# Mutating a nanobody against an FHA domain-containing protein

The target is an FHA domain-containing protein from the TACK group.

Target sequence: MVKVKCPYCNYEFDYDPHNPYCPNCGSVVPPPSQPQQQPQATPQQPTSQPRLAASRYVIYAVKQDGSRGKVAEVVEGGPEVVLGRYELYSYAWRDPDTISRVHVRFVVRNGKLYVRDDGSINGTYIDGQDIRGKGEVELPPGKEALLVNPKAPVIKLVAEPI

Starting nanobody, numbered sequentially: EVQLQASGGGLVQAGGSLRLSCAASGRTFGLNAMAWFRQAPGKEREFVTAIFLETGVTSYTDSVKGRFTISRDNAKNTVYLEMNSLKPEDTAVYYCATRFGGIGLSARDEDNYDYWGQGTQVTVSS

Predicted starting complex, target first:
């Protein structure tokens, strides 16, 4: 039996190559490395960070009634998280097909959450600014990222550390 | 909006079996997971089991493993909970819950579920 840690939610479980899904969050988990045929990985330990507020963020979609639904958790050291039409469809205020299938990408670096527009057709807007082509942009807690249209948004995202 | 209808509860003696159903209706496109939680008198609501609707992957709390089985019928937007070898400790109101898709969200955390059924009472007598 091989224990693995889900890269998306950090849940530890016994990996089964015939059923490679995390039982906690449902994500596909890559097979563990083969120890005899690969260079031994240097043990990774969390680095000490003087102002580390959190290693994880929750991404919420803000619904039109003001309530919030969780759409992702993003973990430092884990994979970048892509959100697009499939994940966000049911949270759209209008016109969900205007959300690109690959729209935004989130990553946590040095305790901070960053967002990148991942080549969307209609754009991602923070403080009214189109961030397409601008690489990673910090999204501070409570700051809104608006998808598709900054004046009549299709999706509104906010994030909080946990 | 999504509406959930839970049914199938009742009174059984210890060692008996029940089958619960949870049917989803309304705007069901994109539902990701359905789960059962239960609340015994005087206790907090607790996770029992979940199924991820697209993949069929399941998760169970330890106290029900081997006794309870969750399954799905995606054509009917319905999940079932087969409860066998019931114990008095299983007495509770059983709630089903569902949510839309997400990344990295625990199926065991009740706060990750947006829609809840009214619950169905399961009573297991000694």
């Amino acid at each position: 039996m091989v224990k693995v840690k889900c890269p998306y939610c950090n849940y530890e479980f016994d990996y089964d190559p015939h059923n490679p899904y995390c039982p906690n969050c449902g994500s596909v988990v890559p097979p563990p490395s083969q120890p005899q045929q690969q260079p031994q990985a240097t043990p990774q330990q969390p680095t000490s960070q003087p102002r580390l507020a959190a290693s994880r963020y929750v991404i919420y979609a803000v619904k039109q009634d003001g309530s919030r639904g969780k759409v992702a958790e993003v973990v430092e050291g884990g994979p970048e998280v892509v959100l697009g039409r499939y994940e966000l469809y049911s949270y759209a205020w209008r016109d969900p097909d205007t959300i690109s299938r690959v729209h935004v990408r989130f990553v946590v670096r040095n305790g901070k959450l960053y967002v990148r527009d991942d080549g969307s057709i209609n754009g991602t807007y923070i403080d009214g600014q189109d961030i397409r082509g601008k690489g990673e942009v910090e999204l501070p807690p409570g700051k809104e990222a608006l998808l598709v249209n900054p004046k009549a948004p299709v999706i509104k995202l906010v994030a909080e550390p946990i | 909006e999504v509406q959930l209808q839970a049914s199938g509860g009742g009174l059984v003696q210890a060692g008996g079996s029940l089958r619960l159903s949870c049917a989803a209706s309304g705007r069901t496109f994109g539902l990701n997971a359905m789960a059962w939680f239960r609340q015994a008198p005087g206790k907090e609501r607790e996770f029992v089991t979940a199924i991820f609707l697209e993949t069929g992957v399941t998760s169970y709390t330890d106290s029900v493993k081997g006794r309870f089985t969750i399954s799905r019928d995606n054509a009917k937007n319905t999940v079932y909970l087969e409860m066998n070898s019931l114990k008095p400790e299983d007495t509770a109101v059983y709630y089903c819950a569902t949510r839309f898709g997400g990344i990295g969200l625990s199926a065991r955390d009740e706060d990750n579920y947006d829609y809840w059924g009214q619950g169905t009472q399961v009573t297991v007598s000694s």

Every structure and binding outcome here is computed; nothing has been measured.

## Round 1

The binder's F52 rests against target N24, C25 and G26, while its G101 and Y115 graze target E87 and K63. Do F52Q, G101L and Y115V make binding stronger, weaker or no different?

Weaker, by prediction. L101 gains target Y86 and E87, but V115 loses contact and Q52 keeps only G26. Losing the broad phenyl ring may outweigh the gain.

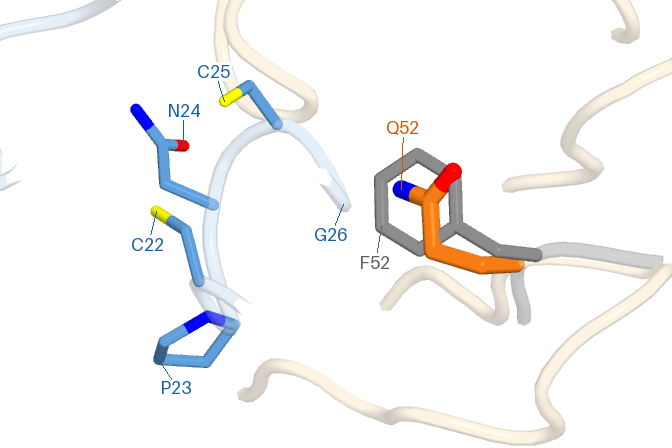
F52Q beside target C22 to G26, with the old side chain gray, the new one orange and target residues blue. Only one of the repeated predictions is pictured each time, with dashes for its possible hydrogen bonds; a bond that most other predictions lack is treated as absent in the text.

## Round 2

Binder T55 leans on target Y21, S59 brushes target P23, and I103 nestles among target Y8, A72, V81 and E87. How do T55M, S59M and I103L affect binding?

Predicted binding suffers badly, and no reliable pose emerges. I103 also pairs its backbone with target V71 and E73, a strand-like arrangement that may favor branched isoleucine.

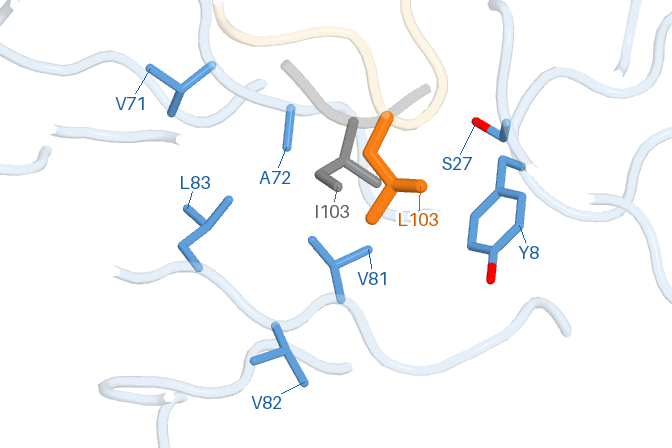
I103L among target Y8, V71, A72 and V81.

## Round 3

Binder L31 has no lasting contact, V57 sits against target Y21, and G101 grazes target E87. Would L31I, V57S and G101P outcompete the starting design?

Plausibly yes: predicted binding improves, and all three carry forward. I31 stays uninvolved and S57 only skims the target, but P101 meets target Y86. Proline may also stiffen the binder's CDR3 loop.

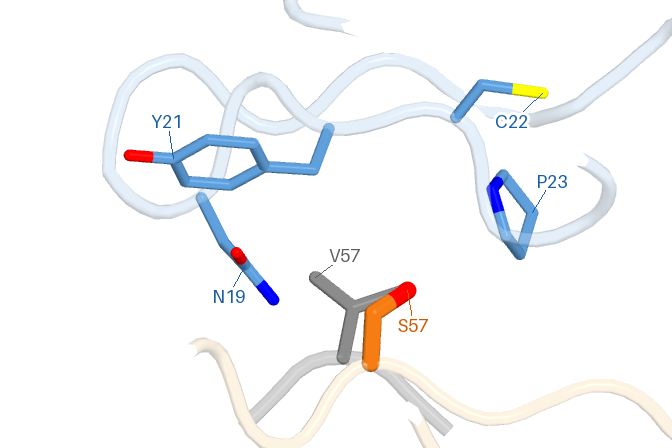
V57S near target N19, Y21, C22 and P23.

## Round 4

Binder S57 skims the loop around target Y21, D111 grazes target K70, and E110 and Y113 lack steady contacts. True or false: S57V, E110A, D111S and Y113L weaken binding?

False. Modelled binding strengthens, making this the best design so far. V57 covers target Y21 and P23, and S111 hydrogen-bonds to target K70. Either the nonpolar fit against two rings or the new bond could be responsible.

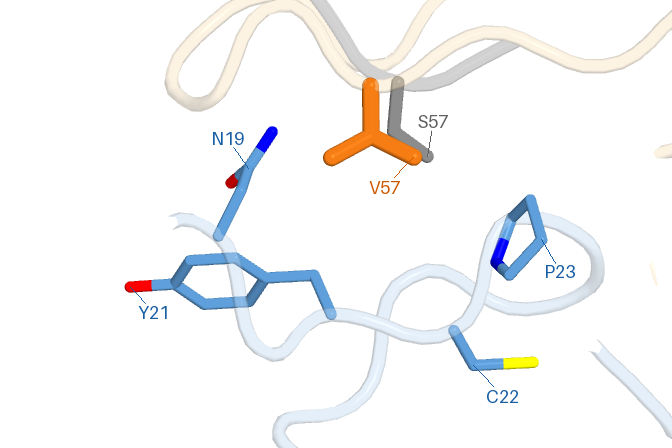
S57V near target Y21 and P23.

## Round 5

Binder F29 touches target Y89, while R108 and N112 hydrogen-bond to target Y11 and K70. Where do F29W, R108Q and N112D belong: stronger, weaker or unchanged?

Much weaker, as computed, although all three keep their partners. D112 forms a salt bridge with target K70 but also approaches target E73, so repulsion between the acids may contribute.

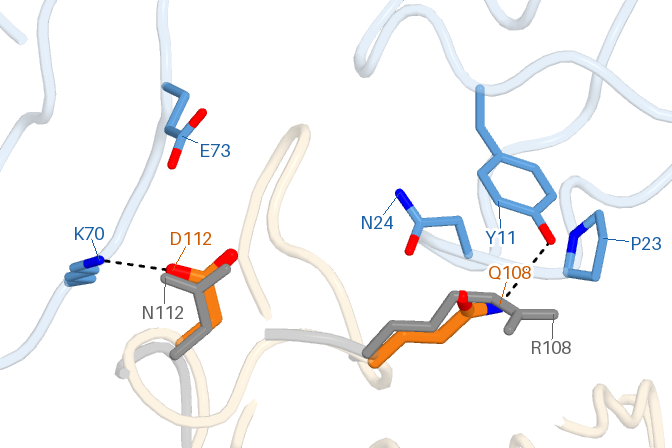
R108Q and N112D with target Y11, N24, K70 and E73.

## Round 6

Binder T58 just reaches target P23, and R99 hydrogen-bonds to the backbone of target C25. What do T58L and R99N do to binding?

The predicted effect is strongly unfavorable. L58 remains peripheral, while N99 loses contact, probably because asparagine lacks arginine's reach.

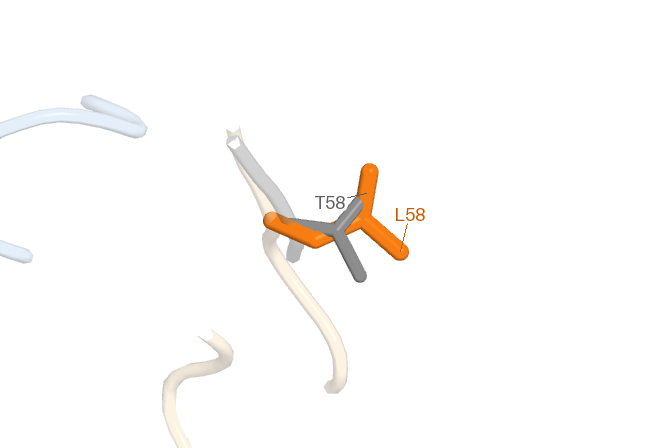
T58L, with no target residue close enough to draw.

## Round 7

Binder N32 brushes target Y86, F52 covers target P23 to G26, and G104 lies near target Y8, C9, C25, S27 and E73. Would N32S, F52Y and G104L beat the best design so far?

No, the variant is predicted to lose heavily, with no dependable pose. Glycine's close surroundings may leave no room for leucine.

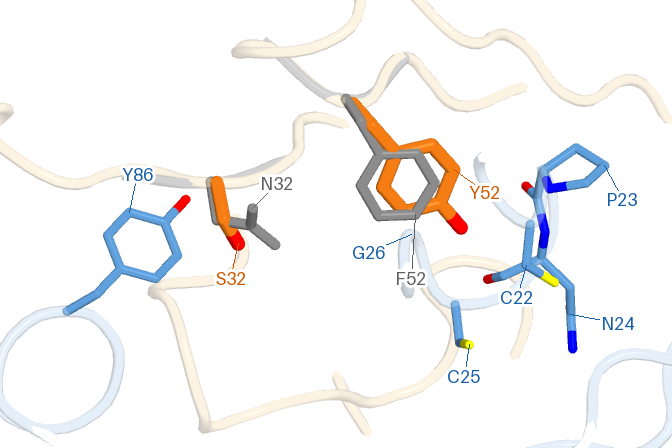
F52Y and N32S overlaid on the earlier pose, with target C22 to G26 and Y86.

## Round 8

Binder R99 and R108 bond to target C25 and Y11, F100 rests on target S90 and Y91, and G102 skims target C25 and V71. True or false: R99M, F100Y, G102V and R108L weaken binding?

True, and sharply, in the prediction. The pose is uncertain, but neither methionine nor leucine can supply arginine's side-chain hydrogen bonds.

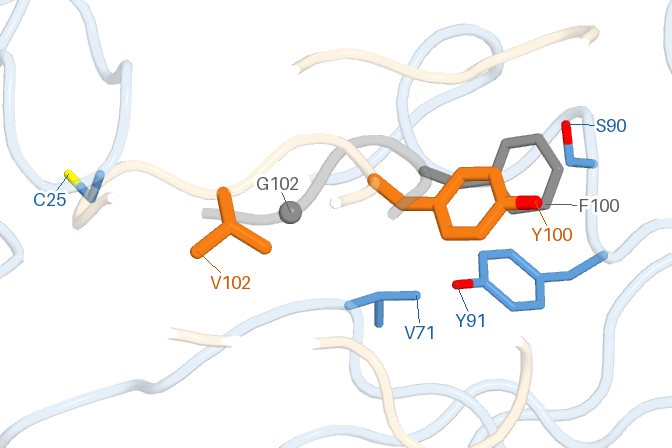
F100Y and G102V overlaid on the earlier pose, with target C25, V71, S90 and Y91.

## Round 9

Binder T55 touches target Y21, while S106 and Y115 hydrogen-bond to target N24 and K63. Is binding stronger, weaker or unchanged with T55V, S106Y and Y115R?

It is predicted to be far weaker, with no convincing placement. Tyrosine may crowd serine's niche, and arginine may repel target K63.

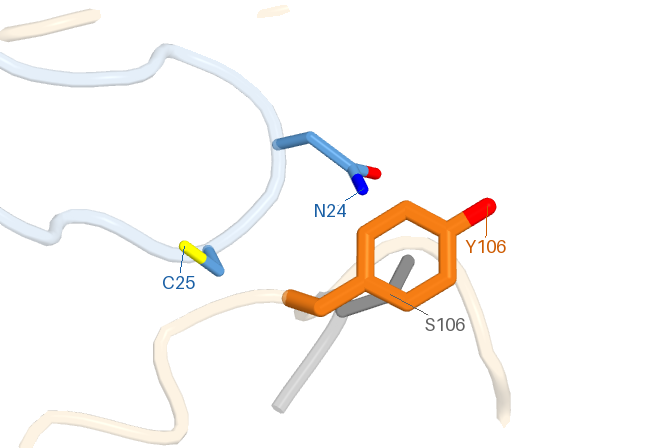
S106Y overlaid on the earlier pose, beside target N24 and C25.

## Round 10

Binder V57 covers target Y21 and P23, G104 lies beside target C25, and N112 bonds to target K70. How does binding respond to V57E, G104Y and N112T?

Computed binding drops steeply, leaving the pose unresolved. A charge against nonpolar rings and bulk replacing glycine are both plausible causes.

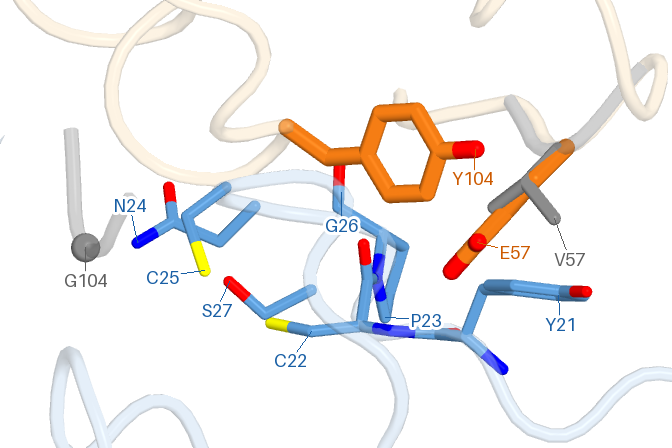
V57E and G104Y overlaid on the earlier pose, along target Y21 to S27.

## Round 11

Binder F52, V57 and S59 surround target P23, while L105 lies along target K70 to E73. Would F52W, V57L, S59W and L105W outcompete the best design so far?

No, they are expected to fall far behind. No trustworthy pose shows why, though three tryptophans may overfill surfaces that already meet.

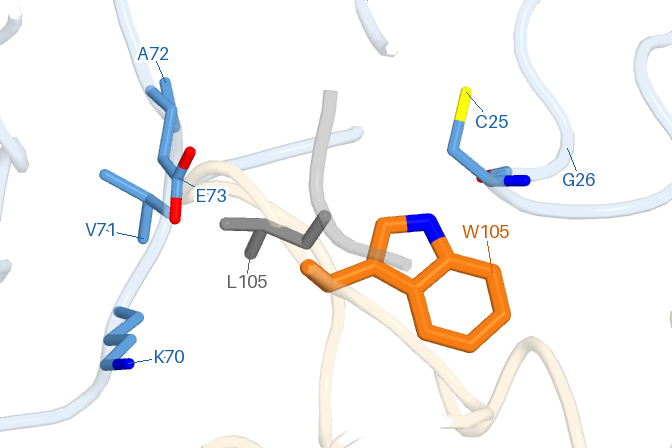
L105W overlaid on the earlier pose, along target K70 to E73.

## Round 12

Binder A33 makes no steady contact, and D114 only grazes target Y91. True or false: A33M and D114A weaken binding?

False. Predicted binding improves, and both are kept. Neither new residue holds the target. Elsewhere, binder A107 gains a hydrogen bond to target N24, while binder D109 nears the like-charged target E73. These contacts do not clearly explain the gain.

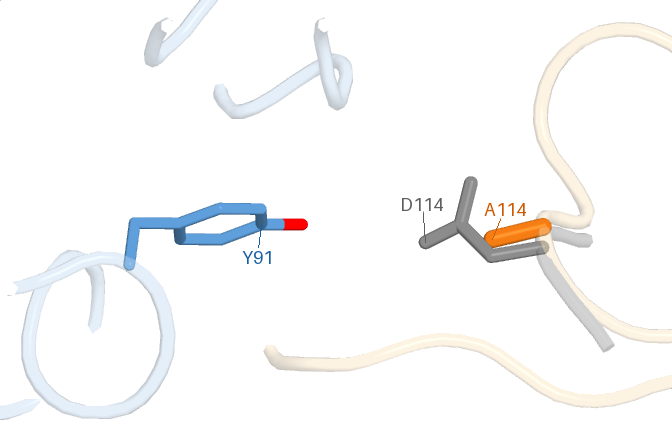
D114A beside target Y91.

## Round 13

Binder V57 covers target Y21 and P23, P101 meets target Y86, S111 bonds to target K70, and A110 has no steady partner. Stronger, weaker or unchanged: which describes V57S, P101G, A110P and S111D?

Far weaker, by prediction. S57, G101 and D111 manage only glancing contacts, and P110 none. Binder G102 gains a backbone bond to target V71, but binder F52, E54 and I103 each lose a contact, suggesting a wider loosening.

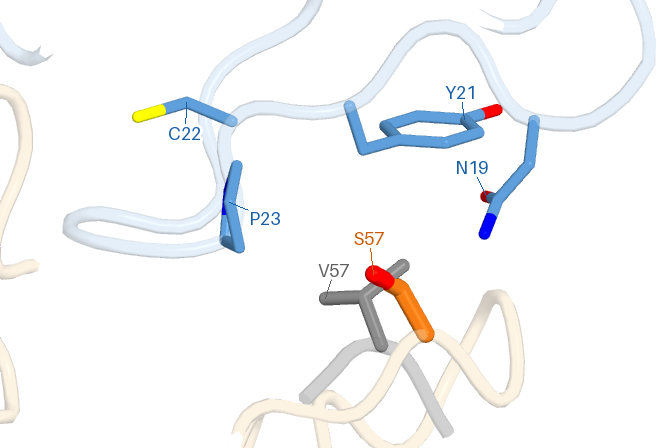
V57S beside target N19, Y21 and P23.

## Round 14

Binder E54 and R99 bond to target Y86 and C25, T55 bonds to target N19, and both T55 and V57 touch target Y21. What is the effect of E54M, T55V, V57A and R99T?

Modelled binding suffers greatly. V55 keeps target Y21, but M54 and T99 disengage and A57 scarcely reaches. Lost hydrogen bonds and thinner packing probably add up.

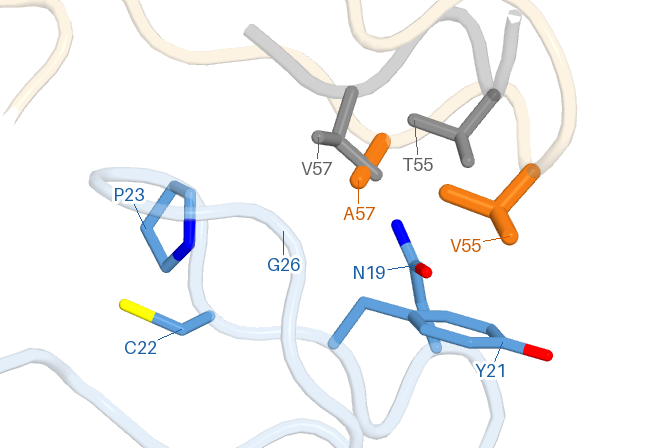
V57A and T55V near target N19, Y21 and P23.

## Round 15

Binder F52 spans target P23 to G26, and G104 sits near target Y8 and C25. Would F52D and G104W win against the best design so far?

No, the predicted loss is large, and the binder finds no settled pose. Aspartate removes a nonpolar face, while tryptophan probably cannot fit where glycine does.

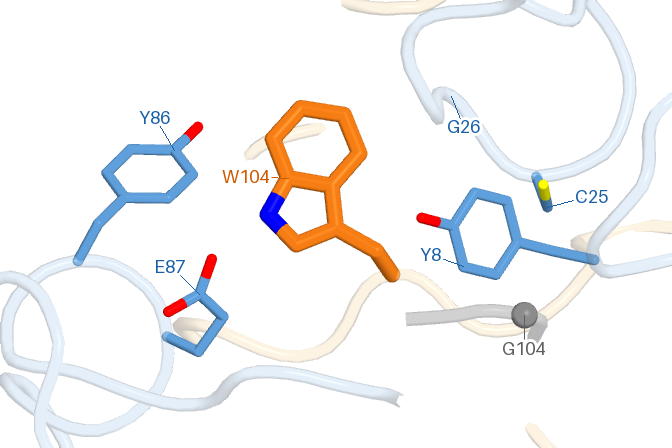
G104W overlaid on the earlier pose, among target Y8, C25, G26, Y86 and E87.

## Round 16

Binder F52 covers target P23 to G26, and S59 hydrogen-bonds to the backbone of target P23. True or false: F52Y and S59F weaken binding?

True, as modelled. Y52 bonds to target G26 but gives up the rest of that loop, and F59 touches target P23 without the hydrogen bond. The new bond apparently cannot repay those losses.

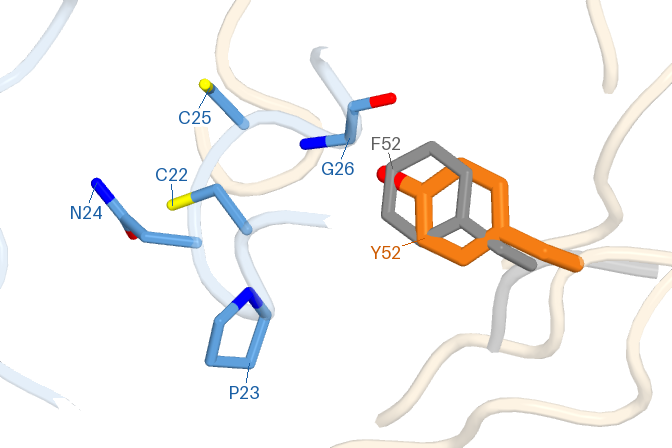
F52Y beside target C22 to G26.

## Round 17

Binder F52 and G104 neighbor target C25, while A107 and S111 bond to target N24 and K70. Do F52Y, G104N, A107T and S111Y strengthen binding, weaken it or leave it alone?

They are predicted to weaken it severely. Without a reliable pose the cause is unclear, but every mutation adds bulk, suggesting crowding.

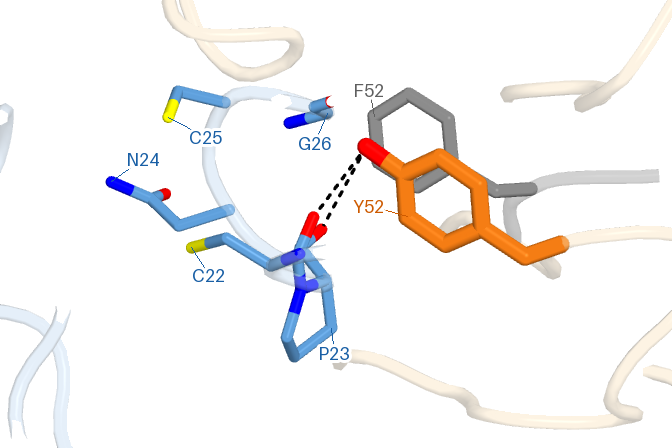
F52Y with target P23, N24, C25 and G26.

## Round 18

Binder F52 lies across target P23 to G26, while S106 and Y115 bond to target N24 and K63. How does binding fare with F52L, S106T and Y115M?

Predicted binding declines. T106 keeps its bond, but M115 loses contact, L52 retains only target G26, and binder E54, V57 and S59 also shed contacts. Leucine seems a poor substitute for the flat ring.

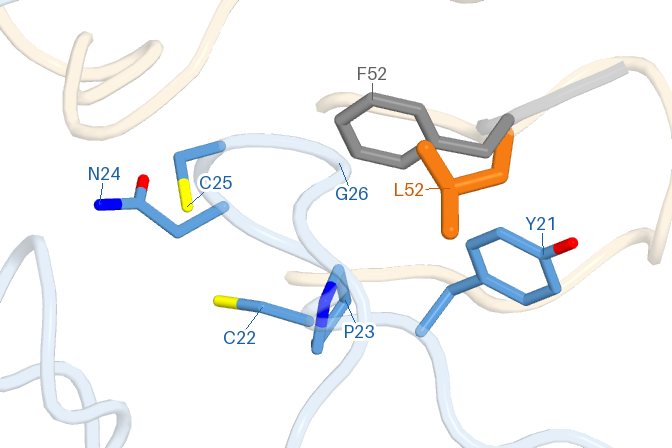
F52L along target Y21 to G26.

## What this target wants

The best design comes from round 12 and is predicted to bind far better than the start. It carries L31I, A33M, G101P, E110A, D111S, Y113L and D114A, with V57 restored.

Final sequence: EVQLQASGGGLVQAGGSLRLSCAASGRTFGINMMAWFRQAPGKEREFVTAIFLETGVTSYTDSVKGRFTISRDNAKNTVYLEMNSLKPEDTAVYYCATRFPGIGLSARDASNLAYWGQGTQVTVSS

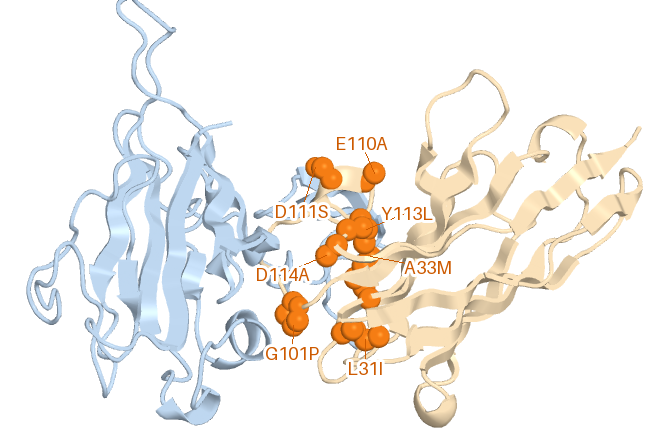
The final complex, with the target pale blue, the binder pale orange and side chains that differ from the start as orange spheres.

Because mutations come in groups, individual preferences are inferences. The predictions favor nonpolar binder side chains on three surfaces: F52 and V57 on the target's Y21 to G26 loop, I103 and L105 along its K70 to E73 strand, and F29, F100 and P101 on its Y86 to Y91 helical stretch.

They also favor keeping the binder's hydrogen bonds: small hydroxyl residues at 55, 59, 106 and 111, long arginines at 99 and 108, neutral N112, plus E54, Y115 and the backbone of A107.

They argue against replacing binder F52 or R99, enlarging G104, adding bulk at 59, or putting an acid at 112, near target E73. Every variant with one of those changes is predicted to bind less well.